Interviewer: The target is the bleomycin resistance protein from a Rhodobiaceae bacterium.

Target sequence: MSLTPTLRYGATMVPVRDVARSVDFYVLTLGFTVVFQAEDNSVANVHRGPVHIHLQACDDEDVLKVTAENIAVYIEVDGLDALWLEFSPRLSKLPQGSVRPPFDQPYGMREFHVKDLDGMLMFFGEEIAG

Starting nanobody, numbered sequentially: QVQLVESGGGLVQPGGSLRLSCAASGSIFNIFALGWYRQAPGEQRESVASMMSNGRIHYADSVKGRFTISRDNAKNTVALQMNSLKPEDTAVYYCHALAIRGGRLDEYWGQGTQVTVSS

Computed backbone of the complex, before any changes:
């Protein structure tokens, strides 16, 4: 029987100013789990279910700014309102402007938005039945 | 900056068809959603059809089954095929884009093209 290849998952590689602080954010605020964290904090891999984020240490302020201004991660969710209830008490501690609570988009998705510690926009979205 | 240019509007009899086209130009990297709104005289602008970059499509209930949105990725255009047109479809139709810029979701609008459905 011949081997049929499969794709197991993909990961978003994200430059961050402080890997340890970003790990704390993904774990404590967004409920991710650490897969791997280098001892020198040069890189860490976190996931929640099939969503994988690779956090890479970056001290280039131009790269961080361009990433924050131009890149976003879209995470599709089943049970968006329940996820919001999980996150919202933890998100109140973030700087003003970091969070947009649930709303309906014209393209048929209900969403909420969170910026990570370095300003990258994260979308959590669920298809509106109908 | 992103520029949106609509074409294809006009006058058509009830039951007829029109095809609108919208070309996106400029700094169009990171367009997240592209679609169509319309505004009739004295009314608020309303979403008609929208397509996410992942191919998901949403239609207003009033146009489902009659309008079809499509995208030509090679030419960076979006089209709206409007069949079985009714007088209540009379409006200025606007191309609309959502793009990520400056760490936020920004909206871009075309100038609009008039569609008139009248006998």
């Amino acid at each position: 029987m011949s081997l049929t290849p499969t794709l197991r998952y993909g990961a978003t590689m994200v430059p961050v100013r402080d890997v340890a602080r970003s790990v704390d954010f993904y774990v404590l605020t967004l409920g991710f789990t650490v897969v791997f964290q280098a001892e020198d904090n040069s890189v860490a891999n976190v996931h929640r279910g099939p969503v994988h984020i690779h956090l890479q240490a970056c001290d280039d302020e131009d790269v961080l700014k361009v990433t924050a201004e131009n890149i976003a991660v879209y995470i599709e969710v089943d049970g968006l309102d329940a996820l919001w209830l999980e996150f919202s008490p933890r998100l109140s501690k973030l700087p003003q402007g970091s969070v947009r609570p649930p709303f309906d988009q014209p393209y048929g998705m209900r969403e909420f938005h969170v910026k990570d510690l370095d300003g990258m926009l994260m979308f959590f979205g669920e298809e509106i039945a109908g | 900056q992103v520029q949106l240019v609509e074409s294809g509007g006009g006058l058509v009899q009830p039951g007829g068809s029109l095809r609108l086209s919208c070309a996106a130009s400029g700094s169009i990297f990171n367009i997240f959603a592209l679609g169509w709104y319309r505004q009739a005289p004295g009314e608020q602008r309303e979403s008609v059809a929208s397509m996410m970059s992942n191919g998901r499509i949403h239609y207003a209930d009033s146009v489902k089954g009659r309008f079809t949105i499509s995208r030509d990725n090679a030419k960076n255009t979006v089209a709206l095929q409007m069949n079985s047109l009714k007088p209540e479809d009379t409006a200025v139709y606007y191309c609309h884009a959502l793009a990520i810029r400056g760490g936020r979701l920004d909206e871009y609008w075309g100038q609009g093209t008039q569609v008139t459905v009248s006998s």

Designer: All structures and binding outcomes here are computational estimates, and none has been measured.

Interviewer: If the nanobody carried F32L/A33W in CDR1 and G102R in CDR3, would it beat the starting design at binding?

Designer: Probably not; it is predicted to fall short, so the start remains the parent. Both CDR1 side chains change size, and a flexible glycine becomes a long, positive arginine. Neither design has a reliable pose, so contacts cannot explain the loss.

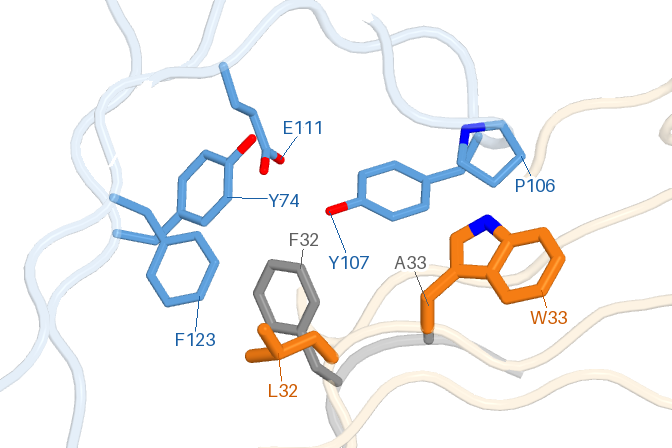
F32L/A33W with target Y74, Y107 and F123, showing old side chains in gray, new ones in orange and target residues in blue. These views use one predicted model apiece and draw its polar contacts as dashes; the text counts only contacts that most of the models share.

Interviewer: Is L98N/I100N/G102Y, all in CDR3, a favourable change?

Designer: No, it is predicted to be unfavourable. Two hydrophobic residues turn into polar asparagines, and the glycine gains a ring. That could remove useful packing surface, but the pose is still too uncertain to tell.

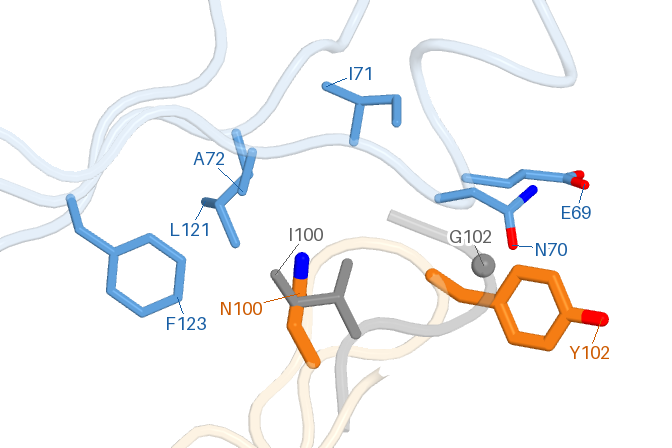
I100N/G102Y with target E69, N70, A72 and F123.

Interviewer: Should R56K, in CDR2, bind worse than the parent?

Designer: Yes, worse in the prediction. Lysine keeps the positive charge but offers fewer hydrogen-bond donors than arginine. With no dependable pose, I cannot tie that to any contact.

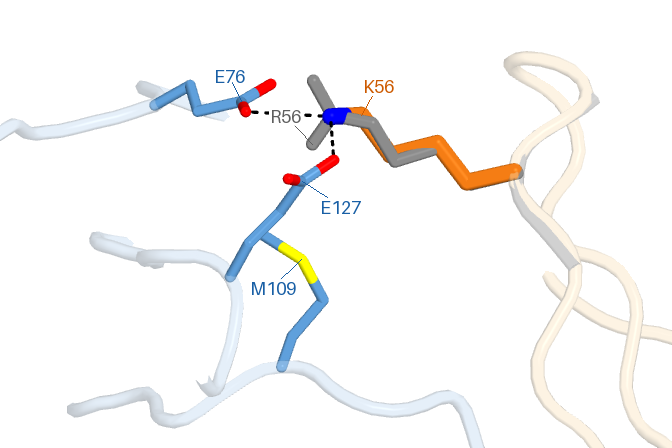
R56K with target E76, M109 and E127.

Interviewer: Is F32Y/R56I/L105G an improvement or a regression?

Designer: A predicted regression. It adds a hydroxyl in CDR1, removes a charge in CDR2 and strips a hydrophobic side chain from CDR3. The binding position remains unresolved, as does the cause.

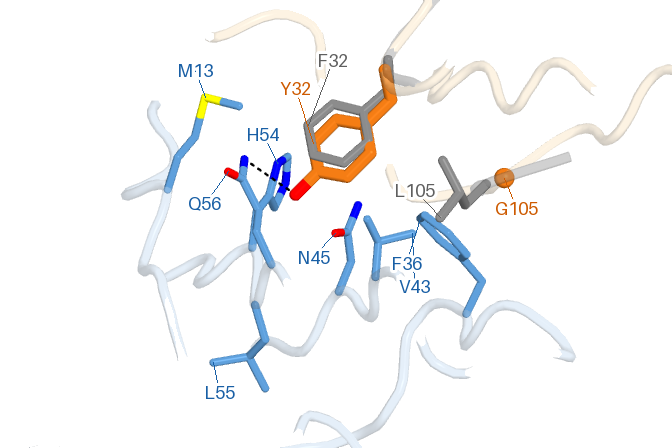
F32Y/L105G, with the old binder laid onto the new pose, near target F36, V43 and H54.

Interviewer: Would R104D, in CDR3, be preferred over the parent?

Designer: Yes, it is predicted to bind better, and it becomes the parent. A credible pose now appears, in which the binder's D104 forms a salt bridge with target K115. Arginine would put a positive charge near that lysine, so the reversal plausibly replaces repulsion with attraction.

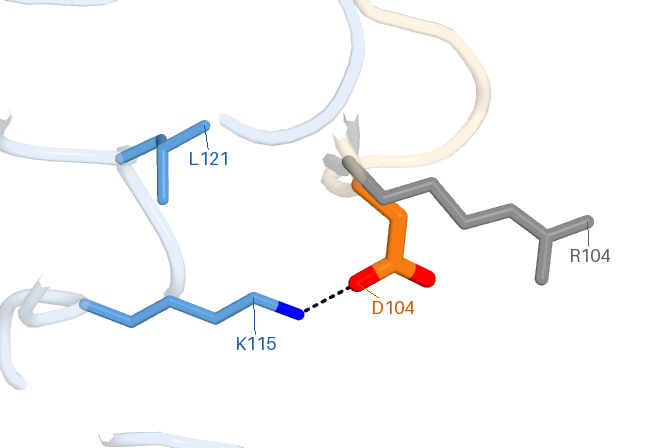
R104D with target K115 and L121.

Interviewer: Would L98F beat this new parent?

Designer: Probably not; they are predicted to be even, so the parent stays. The CDR3 leucine rests against target Y107, while the larger phenylalanine also reaches P106. Elsewhere, binder N30 gains a hydrogen bond to target N70, and binder M52 meets target M109. The extra contacts bring no clear advantage.

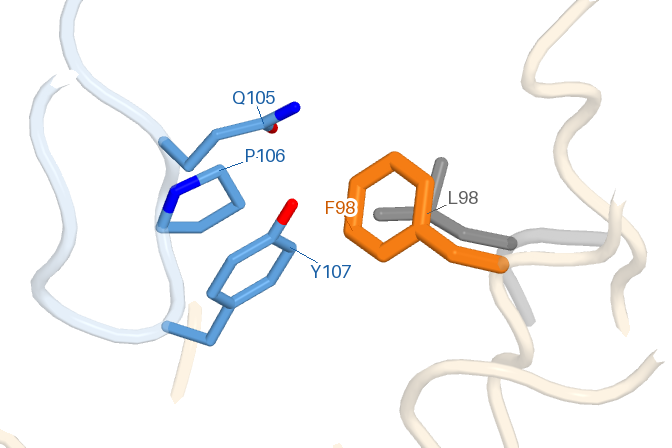
L98F with target Q105, P106 and Y107.

Interviewer: Is the combination A33V/R56K/L98F favourable?

Designer: Yes, it is predicted to be, and all three replacements carry forward. Binder V33 lies against target Y107, as alanine does, with more hydrophobic surface to offer. Binder F98 again covers target P106 and Y107. In the parent, R56 pairs with target E76 and leans on M109; K56 instead forms salt bridges with both E76 and E127 and lies along E127. The binder's N30 and M52 contacts return, and its I100 meets target A72, though its F32 loses target F123.

Interviewer: Which replacement accounts for that?

Designer: None can be singled out. L98F alone is neutral, R56K alone is unfavourable in the starting design, and A33V is not tested separately. The setting of a replacement seems to matter.

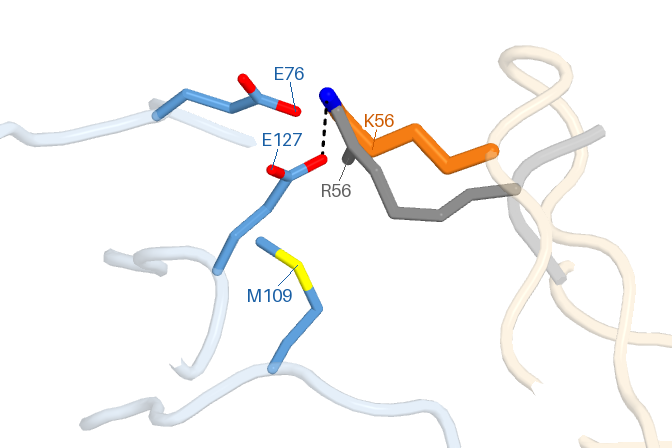
R56K with target E76, M109 and E127.

Interviewer: Should F32L by itself bind worse than the parent?

Designer: No, it is expected to bind better, and it becomes the parent. The binder's phenylalanine contacts target Y74 and Y107, whereas leucine keeps Y74 and reaches F123. A smaller, branched side chain may fit more easily among these rings, even though binder Y37 loses contact with target P106. The first mutant also contains F32L, but with other partners and no settled pose.

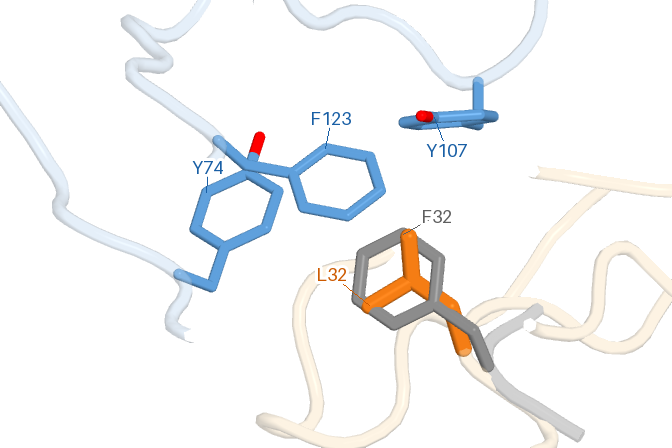
F32L with target Y74, Y107 and F123.

Interviewer: Is F98V an improvement or a regression?

Designer: A large predicted regression. The binder's F98 covers target P106 and Y107, and with valine the model finds no reliable pose. Since leucine and phenylalanine perform alike in an earlier parent, I infer that this position needs hydrophobic reach more than a ring, and valine is too short.

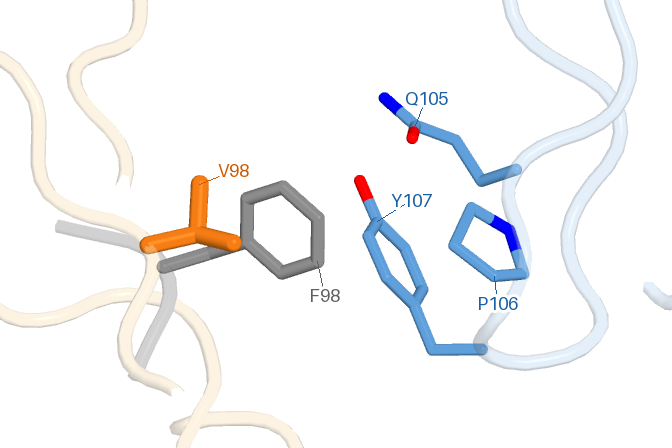
F98V with target Q105, P106 and Y107.

Interviewer: Would V33S/G103M/D104Y be preferred?

Designer: No, the parent is predicted to bind far better, and the mutant has no settled pose. Serine removes hydrophobic surface facing target Y107. Binder G103 makes backbone hydrogen bonds to target E69 and K115, and methionine may disfavour the shape they require. Binder D104 now only grazes target L121, so losing its earlier salt bridge is not an obvious explanation. These effects cannot be separated.

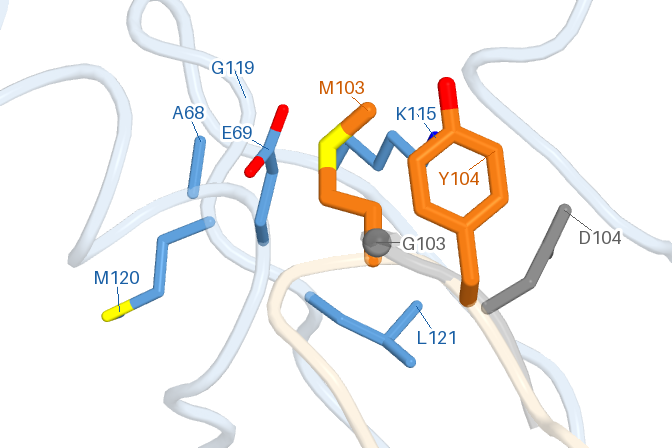
G103M/D104Y, with the mutant laid onto the parent's pose, near target E69, K115 and L121.

Interviewer: Would L32H/K56R/F98D beat the parent?

Designer: Probably not; it is predicted to fall far short, with no dependable pose. Histidine brings polarity to the contact with target Y74 and F123, and aspartate puts a charge where a ring covers target P106 and Y107. Both seem poor matches for hydrophobic surfaces. Arginine keeps the charge facing target E76 and E127, so it looks the mildest change, though none is isolated.

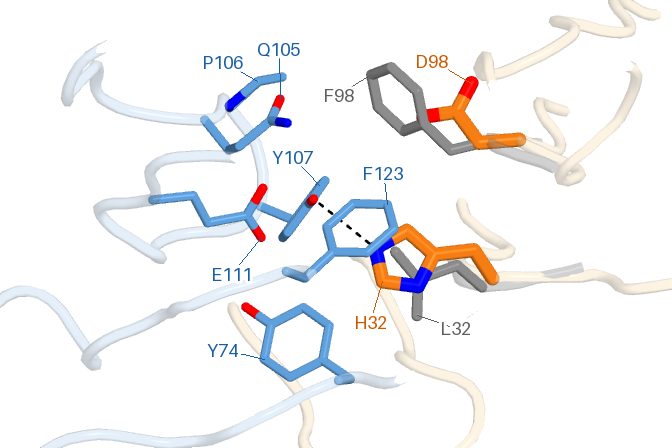
L32H/F98D with target Y74, P106, Y107 and F123.

Interviewer: Is L32F/S50Y/G102Y favourable?

Designer: No, it is predicted to be unfavourable, although a pose survives. Binder F32 keeps target F123 but trades Y74 for Y107. Binder Y50 adds target P106 to the Y107 contact that serine makes. Binder Y102 preserves glycine's backbone hydrogen bond with target E69, and D104 regains its salt bridge with target K115. Undoing F32L may contribute, or the added rings may crowd Y107, but the contacts do not settle it.

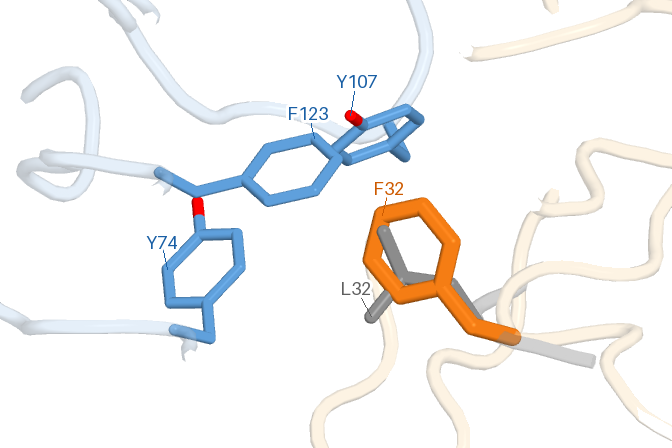
L32F with target Y74, Y107 and F123.

Interviewer: Should I28V, in CDR1, bind worse?

Designer: No, about the same in the prediction, and the parent stays. Neither side chain makes lasting contact with the target, so removing one methyl group probably changes little.

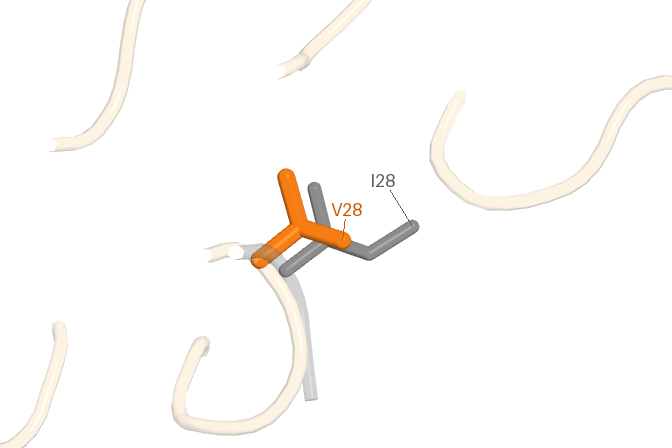
I28V, with no target residue close enough to be drawn.

Interviewer: Is D106N, in CDR3, an improvement or a regression?

Designer: Neither; it is predicted to perform on par and is not kept. The replacement removes a charge from a position that does not consistently touch the target. Binder D104 recovers its salt bridge to target K115 while binder I100 loses target A72, with no net benefit.

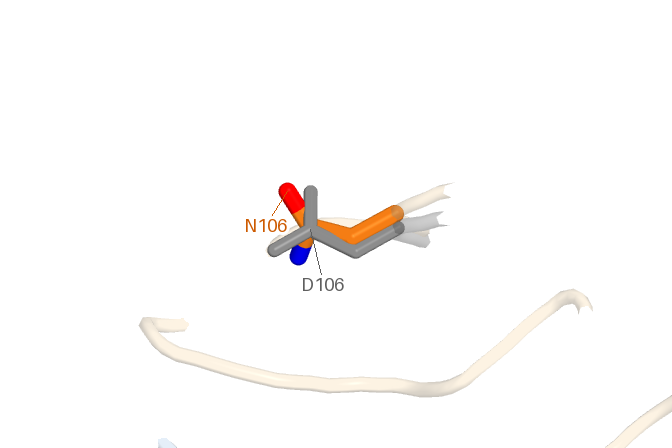
D106N, with no target residue near enough to be shown.

Interviewer: Would K56L/G102S/L105F be preferred?

Designer: No, the parent is predicted to bind far better, and the mutant cannot be placed reliably. Leucine cannot form the binder's salt bridges with target E76 and E127. Serine restricts a backbone that bonds to target E69, although even tyrosine preserves that bond. Phenylalanine adds bulk where binder L105 already meets target F123. The lost charge is a plausible cause, but it is not isolated.

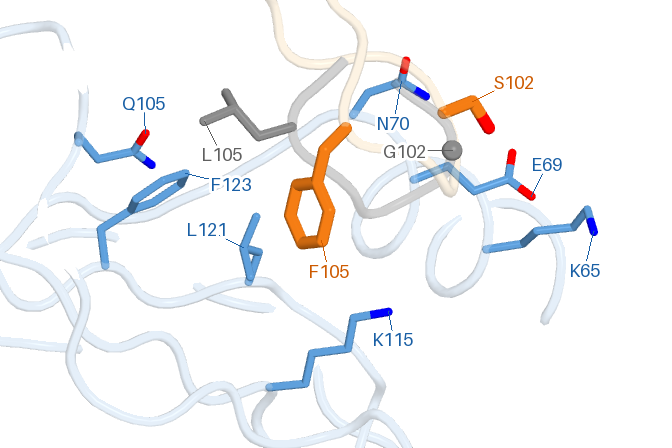
L105F/G102S, with the mutant laid onto the parent's pose, near target E69, K115 and F123.

Interviewer: Would F29M/L32D/G103R beat the parent?

Designer: Probably not; the prediction puts it far behind, without a clear pose. Binder F29 only brushes target N70 and I71, so methionine may matter least. Aspartate puts a charge where leucine nestles against target Y74 and F123. Arginine could attract target E69, but it replaces a glycine whose backbone bonds to E69 and K115. Either of those two replacements could be costly.

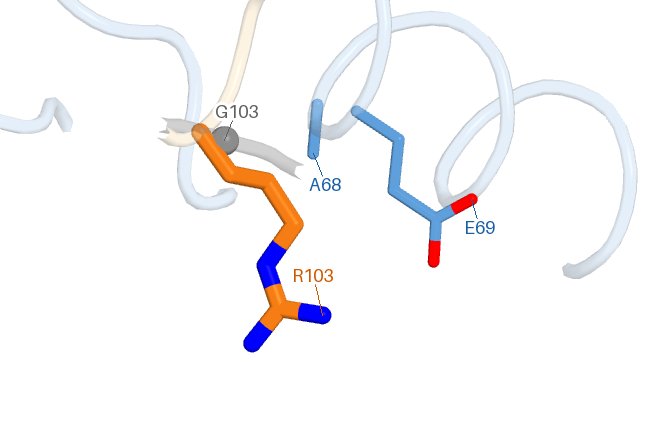
G103R with target A68 and E69.

Interviewer: Is L32F/K56T/R101Y favourable?

Designer: No, it is predicted to be strongly unfavourable. Binder F32 holds none of leucine's contacts with target Y74 and F123. The short, neutral T56 loses both salt bridges and only skims target E127. Binder position 101 hardly reaches target E69 with either side chain. Binder Y37 regains target P106 and binder D104 regains target K115, but these apparently cannot make up for the losses at 32 and 56.

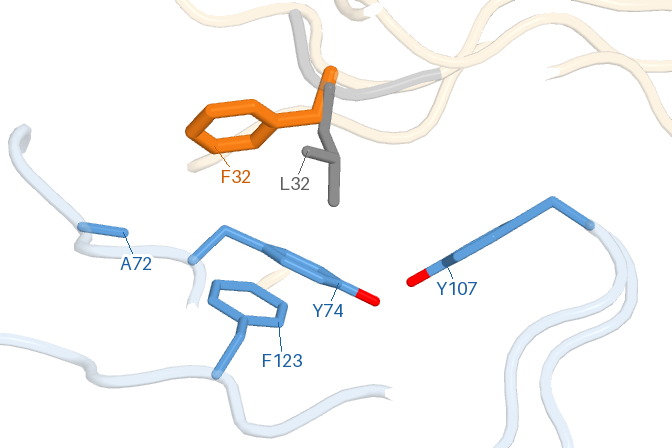
L32F with target A72, Y74, Y107 and F123.

Interviewer: Should L34M/N54S/A99I, one replacement in each CDR, bind worse?

Designer: No, it is expected to bind better, and all three are kept. Binder positions 34 and 99 make no sustained target contact before or after, and S54 gives up asparagine's faint touch on target E76. Binder N30 shifts its hydrogen bond to the backbone of target N70. The replacements may adjust loop shape or internal packing, but the contacts do not explain the gain.

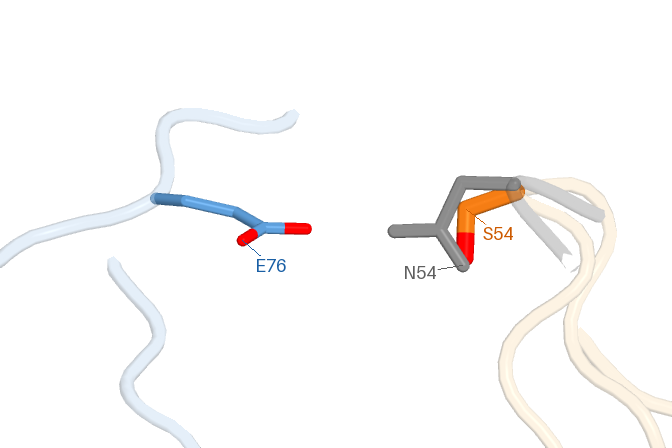
N54S with target E76.

Interviewer: Which design is best overall?

Designer: That last mutant, which carries F32L/A33V/L34M/N54S/R56K/L98F/A99I/R104D. It is predicted to bind far better than the start, with moderate confidence in its modelled interface.

Final sequence: QVQLVESGGGLVQPGGSLRLSCAASGSIFNILVMGWYRQAPGEQRESVASMMSSGKIHYADSVKGRFTISRDNAKNTVALQMNSLKPEDTAVYYCHAFIIRGGDLDEYWGQGTQVTVSS

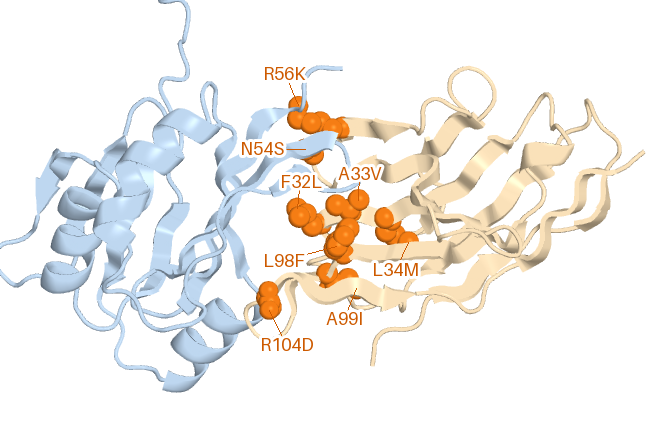
The final complex, with the target pale blue, the binder pale orange and side chains that differ from the start as orange spheres.

Interviewer: What does this target want from a binder?

Designer: The predictions favour hydrophobic cover for its aromatic residues. Target Y107 is surrounded by binder V33, S50, M52, H58 and F98, with position 98 apparently needing a side chain as long as leucine or phenylalanine. Leucine suits binder position 32, against target Y74 and F123. Binder M52 also meets Y74, while binder I100 and L105 meet F123.

Around that core, they favour a positive side chain at binder position 56, where lysine pairs with target E76 and E127. Binder N30 bonds to the backbone of target N70, and the backbones of binder G102 and G103 bond to target E69, with G103 also reaching K115. Aspartate is preferred to arginine at binder position 104, although its salt bridge comes and goes and is absent from the final model.

The clearest thing to avoid is shrinking binder position 98 to valine. Mutants with polar or charged residues at 32 or 98, no charge at 56, or a bulky residue at 103 also fare poorly in the predictions, though each of those warnings comes from combined replacements.